The starting design is a nanobody directed at coenzyme PQQ synthesis protein D from Desulfovibrionaceae.

Target: MKLFKKKTKIAAPADRHAALAFVPVIPEGIRQSHETGGCVRLHYAAAPGRLAALVRGAAPVPRTLELDELGTAVWMLIDGRRPVSGIAQALAQRYKLHQSEAELSVSAFLRQLGRRGLIVLREP

Starting nanobody: QVQLQESGGGLVQAGGSLRLSCAASGSIASADFITWYRQAPGKQREWVATMSREGPTRYASSVEGRFTLSRDNAKNTVYLQMNSLKPEDTAVYYCNLRIKGKDYWGQGTQVTVSS

Predicted starting complex, target first:
Amino acid sequence: MKLFKKKTKIAAPADRHAALAFVPVIPEGIRQSHETGGCVRLHYAAAPGRLAALVRGAAPVPRTLELDELGTAVWMLIDGRRPVSGIAQALAQRYKLHQSEAELSVSAFLRQLGRRGLIVLREP
Amino acid sequence: QVQLQESGGGLVQAGGSLRLSCAASGSIASADFITWYRQAPGKQREWVATMSREGPTRYASSVEGRFTLSRDNAKNTVYLQMNSLKPEDTAVYYCNLRIKGKDYWGQGTQVTVSS
């Protein structure tokens, strides 16, 4: 199911180019650890569920997300200065991917992280 | 093919500083990741800090603000500056380079922080 109403895609050609210029930023409170195999594990707090939020004093729920090798590479390129396009370029060069394929994959991955509150996209 | 040699460990009082070095037998400029891990007796190996070739350095929350990871590509050497040391930092510290999917490890250097 798409995030937007019907026919609207996240990355219309002009909107996709504009989104590629945005800069991902890691919010305060996101912690990471690395497994011995080098993959990143993210630790964060998720908002409580709707019913739990009705209870006074309901606390955020701890969550973890384990990244695979490509996800780890993307995460480690987030520096608060590099746009999505620059992350895609570095990933494409490192893993010998076509640039357009890297742009699509990185953009989709970053949107998933954004929905979890693990990144915020900042205008350039 | 790359060999790593850690040095700079030792005994230090709490609040003190040490700088660990990791000398590589080959170029470190092409490493995808440069990482320090540590292992205290009876505990699992714990991640300390990682720098990537083009990205920022990341630190475990337990050391952030106190430790600084850096490198000197001309000397093929990686450094871990450890300030405001605590007894909890006592461990064997290991340097790791990840180059084209392969990991290279040093033998480790002991850091002991006394109260």

Both chains are numbered sequentially, without antibody conventions. Nothing here is measured in a laboratory: structures are predicted, and each effect is judged from the modelled interface.

The nanobody's framework residues Tyr37, Trp47 and Trp105 lie along the target's strand and loop from Gln32 to Thr36. In CDR1, Phe33 rests against target helix residues Thr72 and Met76, and Asp32 forms a salt bridge with target Arg94. In CDR2, Arg58 hydrogen-bonds to target Gln32 and the backbone of Trp75 and Ile78. This design is the current lead at the outset.

## Variant 1

With D32G, T50N, E54R and R58K, the modelled interaction gets much weaker. The binder can no longer be placed reliably, so its new contacts are unknown. Removing the salt bridge to target Arg94 may matter, as may replacing Arg58 with lysine, which keeps the charge but offers fewer hydrogen-bonding options.

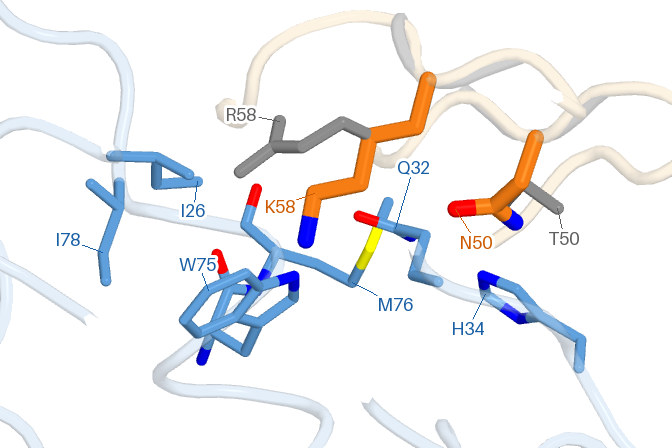
R58K and T50N on the earlier pose near target Gln32, His34 and Met76, with old side chains gray, new ones orange and target residues blue. In every panel, a dashed line is a polar contact in that particular model; the text goes by what most predictions agree on, which may be fewer bonds.

## Variant 2

D32L, S52I, R53G and E54Q sharply reduce predicted binding. Again no dependable pose emerges. Both acidic side chains on the side facing target Arg94 and Arg82 are gone, but the cause cannot be assigned to one edit.

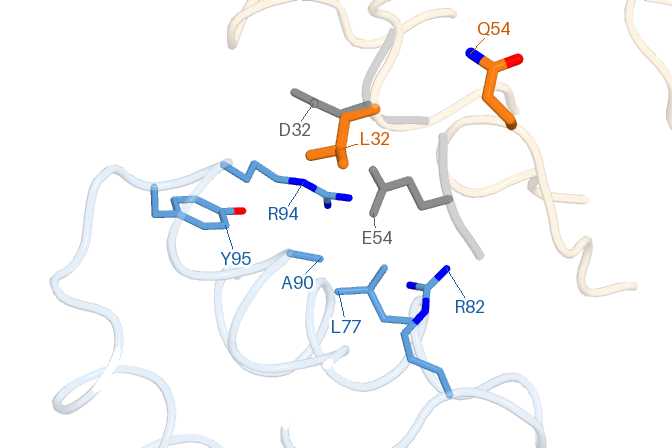
D32L and E54Q on the earlier pose, with target Leu77, Arg82 and Arg94.

## Variant 3

The variant carrying S52T, P56V, R58S and K102R is expected to be a weaker binder. Ser58 still hydrogen-bonds to target Gln32 but loses arginine's bonds to the backbone. Thr52 and Val56 meet target Met76, while binder Phe33 and Thr50 leave it, and Asp32 approaches the like-charged target Glu69. Position 102 makes no lasting contact either way.

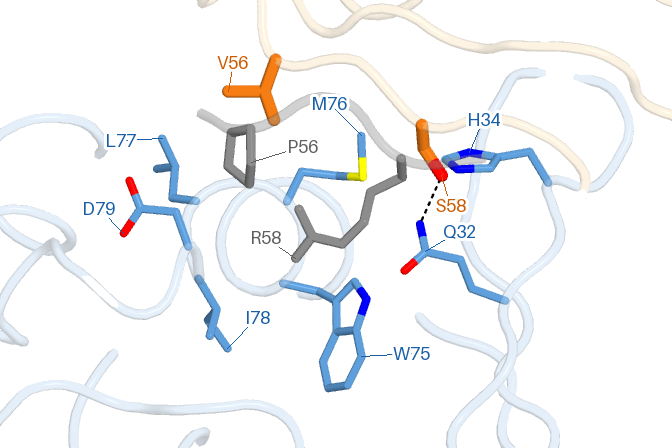
R58S and P56V with target Gln32, Trp75, Met76 and Ile78.

## Variant 4

After D32G, S52E, G55L and R98K, the modelled interface deteriorates. Glu52 takes over the salt bridge to target Arg94, and Leu55 covers Ala73, Met76 and Leu77. Those gains may be outweighed by losses: binder Thr50 leaves Met76, Pro56 leaves Ile78, and Glu54 drops its backbone hydrogen bond to Arg82.

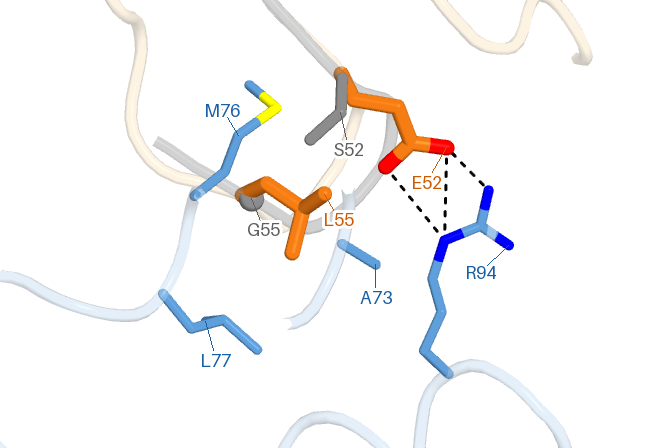
G55L and S52E beside target Ala73, Met76, Leu77 and Arg94, with the old binder laid onto the new pose.

## Variant 5

R58M with R98H makes the modelled interaction far weaker, leaving the pose uncertain. Methionine cannot reproduce Arg58's hydrogen bonds, whereas Arg98 only brushes target Gly37 and Glu69. Position 58 is therefore the likelier cause.

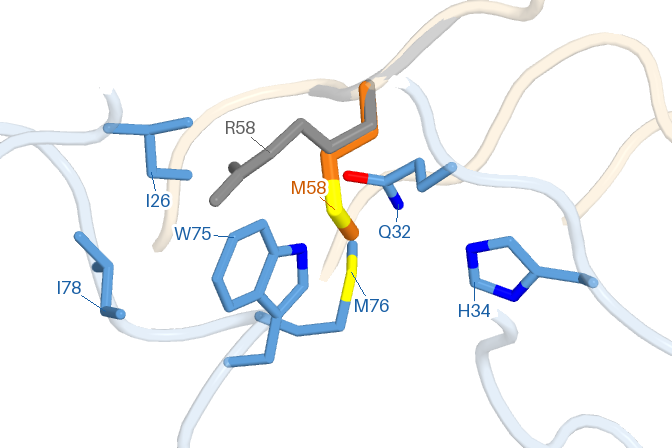
R58M on the earlier pose, with target Gln32, Trp75 and Ile78.

## Variant 6

Under G55R and R58T, predicted binding is greatly reduced. No trustworthy placement is found. Threonine is probably too short to reach the target backbone as Arg58 does, and Arg55 would bring positive charge near target Arg82.

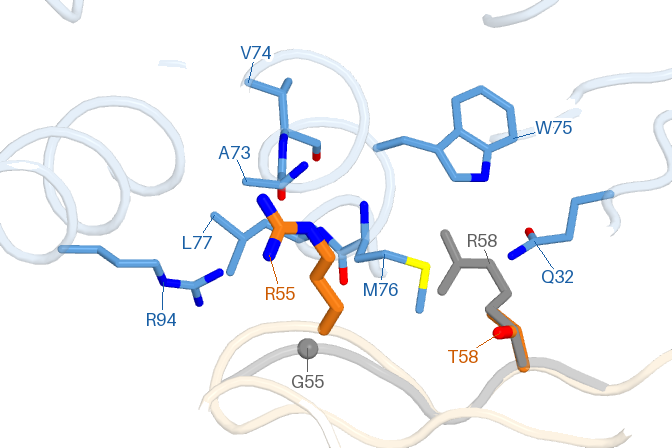
R58T and G55R on the earlier pose, with target Gln32, Met76, Leu77 and Arg94.

## Variant 7

R58Q alone is expected to give a much weaker binder. Glutamine can hydrogen-bond, but it is shorter than arginine and uncharged, and the complex has no reliable pose. In this sequence, Arg58 appears to be an anchor, plausibly through its bonds to target Trp75 and Ile78.

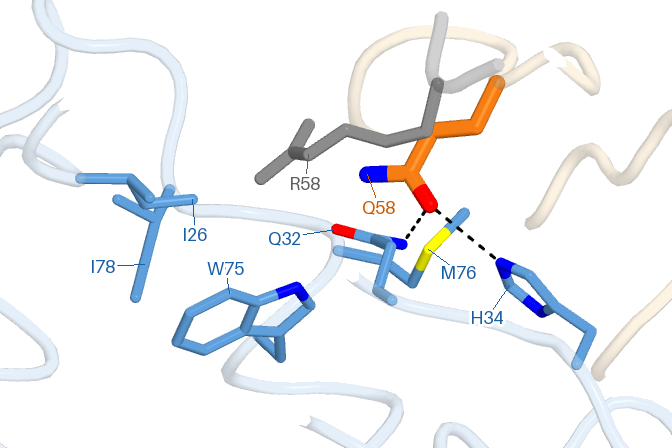
R58Q with target Gln32, His34, Trp75 and Ile78.

## Variant 8

R53K leaves predicted binding essentially unchanged. Arg53 sits near the like-charged target Arg94, whereas Lys53 makes no persistent contact. Any repulsion relieved seems to count for little, and the edit is not kept.

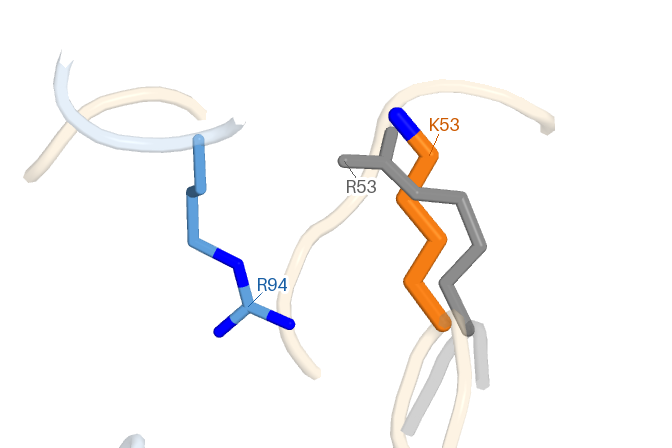
R53K with target Arg94.

## Variant 9

With T50G and E54Q, the modelled interaction gets weaker. Gln54 preserves the backbone hydrogen bond to target Arg82. Gly50, lacking a side chain, gives up threonine's contact with target His34 and only grazes Met76. That lost packing is a plausible cause, though the lost charge at 54 may contribute.

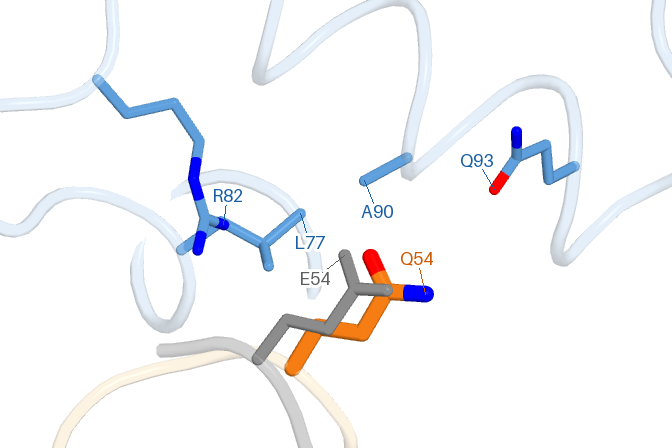
E54Q with target Leu77, Arg82, Ala90 and Gln93.

## Variant 10

D32S and E54L improve predicted binding greatly. The salt bridge from position 32 disappears, and Ser32 lies lightly against target Glu69. Leu54 trades the bond to Arg82 for nonpolar contact with target Leu77 and Arg94. Binder Phe33 gains Gly38 and Glu69, Arg53 settles against Arg94, and Pro56 leaves Ile78 and Asp79. The binder seems to reseat itself, perhaps because neutral serine tolerates Glu69 better than aspartate does. This pair of edits defines the current lead.

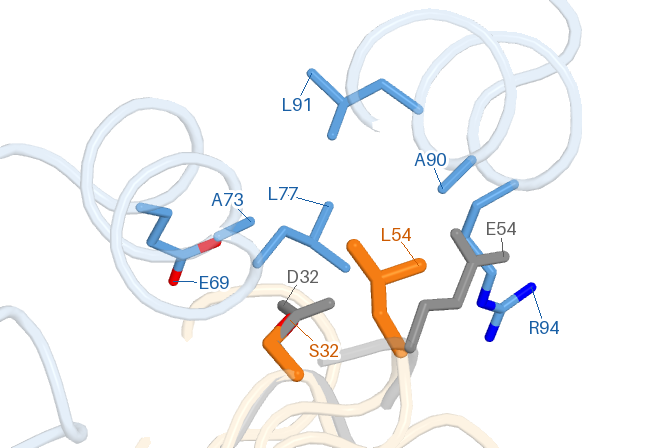
E54L and D32S beside target Glu69, Leu77 and Arg94, with the old binder laid onto the new pose.

## Variant 11

R58Q is tried again, on the current lead, and the modelled interface improves. Gln58 gives up the bonds to the target backbone, but hydrogen-bonds to both Gln32 and His34 and stays against Met76. Binder Leu54 also reaches target Tyr95. The edit that is so damaging in variant 7 is now carried forward, presumably because the reseated binder no longer depends on arginine's reach.

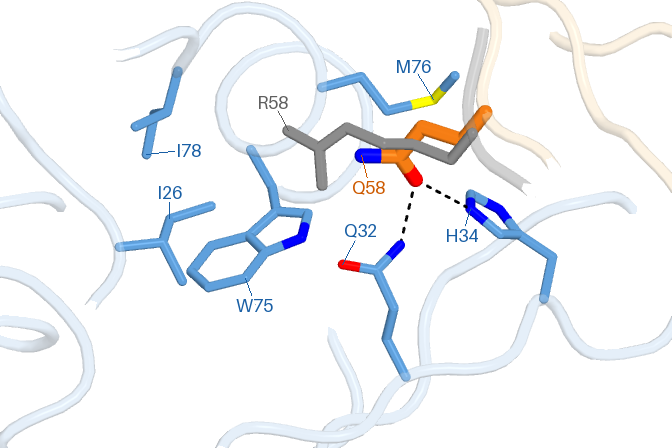
R58Q with target Gln32, His34 and Met76.

## Variant 12

Combining L54E, P56M, R98H and D103N makes the modelled interaction stronger. Glutamate returns to position 54, now forming a salt bridge with target Arg94 while keeping contact with Leu77. Met56, like proline before it, lies on Met76 and Leu77. His98 loses the salt bridge to target Glu69 that Arg98 has in the preceding design, but Asn103 gains a hydrogen bond to the Gly37 backbone. The credit cannot be divided, and all four edits enter the current lead.

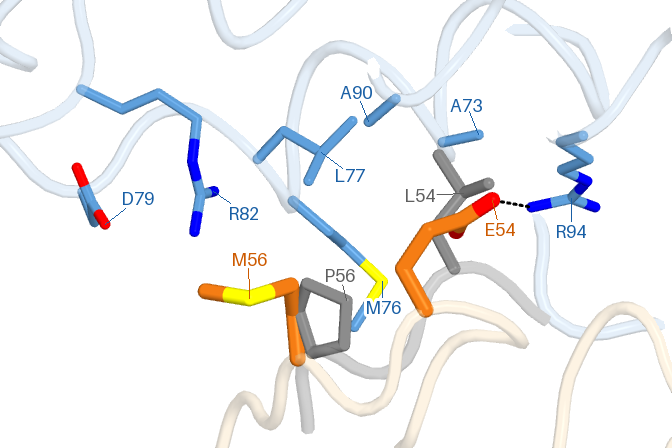
L54E and P56M with target Met76, Leu77 and Arg94.

## Variant 13

F33K and M56K cause the modelled interface to deteriorate severely. No credible pose remains. Phe33 and Met56 both cover target Met76, so lysines here would probably bury charge against a nonpolar patch.

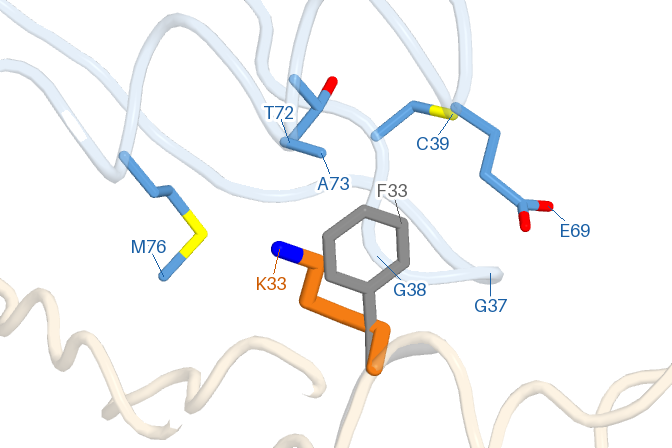
F33K on the earlier pose, with target Gly38, Glu69, Thr72 and Met76.

## Variant 14

With R53G, Q58L, H98M and N103T, predicted binding is strongly reduced. Leu58 still touches target Met76 but cannot hydrogen-bond to Gln32 or His34, and Thr103 loses the bond to Gly37. Binder Tyr37 shifts its backbone partners from His34 and Thr36 to Gly37 and Gly38, suggesting slippage along the target. Gly53's backbone bond to Arg94 and Met98's contact with Glu69 apparently do not compensate.

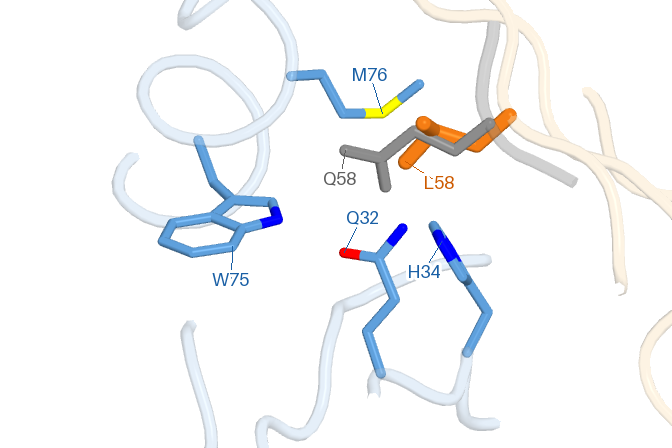
Q58L with target Gln32, His34, Trp75 and Met76.

## Variant 15

The pair F33L and N103Y is expected to yield a far weaker binder. Leu33 keeps target Gly38 and Thr72 and gains Cys39, but loses Glu69 and Met76, which the broader ring spans. Tyr103 lies against the target loop without asparagine's hydrogen bond, and binder Tyr37 loses its bond to Thr36. Either edit could be responsible.

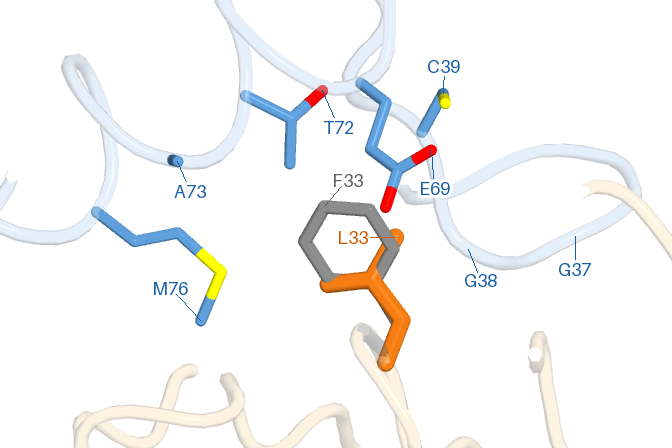
F33L with target Gly38, Cys39, Glu69, Thr72 and Met76.

## Variant 16

M56F weakens the modelled interaction. Phe56 keeps target Leu77 but exchanges Met76 for Arg82, and binder Glu54 loses contact with Leu77. The rigid ring seems to fit this spot less well than flexible methionine.

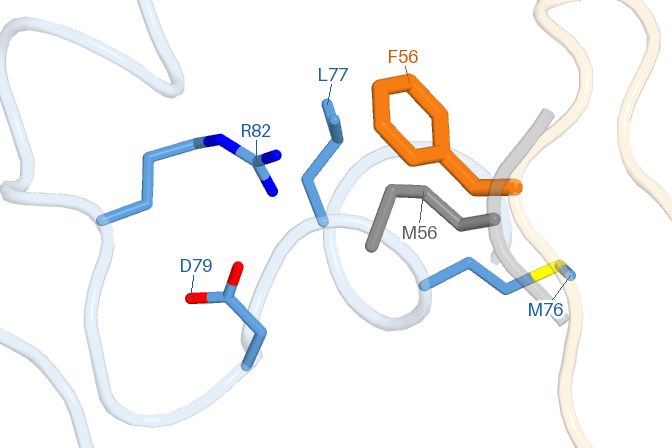
M56F with target Met76, Leu77, Asp79 and Arg82.

## The resulting design

Variant 12 is the best overall, with a confidently modelled interface and predicted binding far better than at the start. It carries D32S, P56M, R58Q, R98H and D103N, with position 54 back at glutamate.

Final nanobody: QVQLQESGGGLVQAGGSLRLSCAASGSIASASFITWYRQAPGKQREWVATMSREGMTQYASSVEGRFTLSRDNAKNTVYLQMNSLKPEDTAVYYCNLHIKGKNYWGQGTQVTVSS

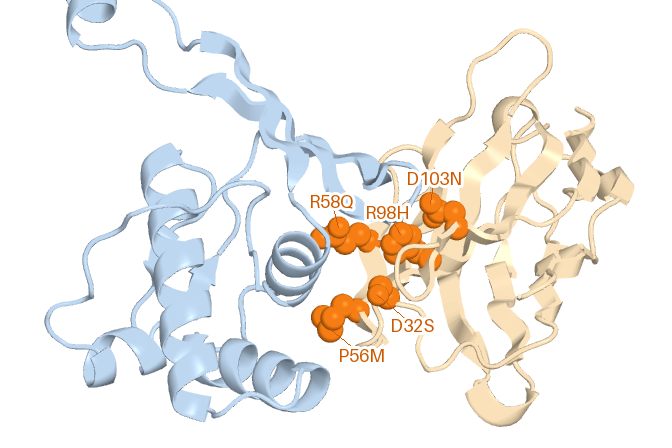
The final complex, with the target pale blue, the binder pale orange and side chains that differ from the start as orange spheres.

## What this target wants

The predictions favor nonpolar cover over target Met76 and Leu77: an aromatic ring at binder position 33, threonine at 50 and flexible methionine at 56. Polar partners surround this patch. Small, neutral Ser32 hydrogen-bonds to target Glu69, Gln58 bonds to Gln32 and His34, and Asn103 bonds to the Gly37 backbone. Position 54 accepts leucine or glutamate against Leu77 and Arg94. Framework Tyr37, Arg45, Trp47 and Trp105 hold the target's strand and loop.

The predictions disfavor a bulky ring at 56 and, with less certainty because the edits come in groups, lysines over the nonpolar patch, leucine at 33, glycine at 50 and nonpolar residues at 58. The preference at 58 depends on context: arginine in the starting pose, glutamine once the binder has shifted.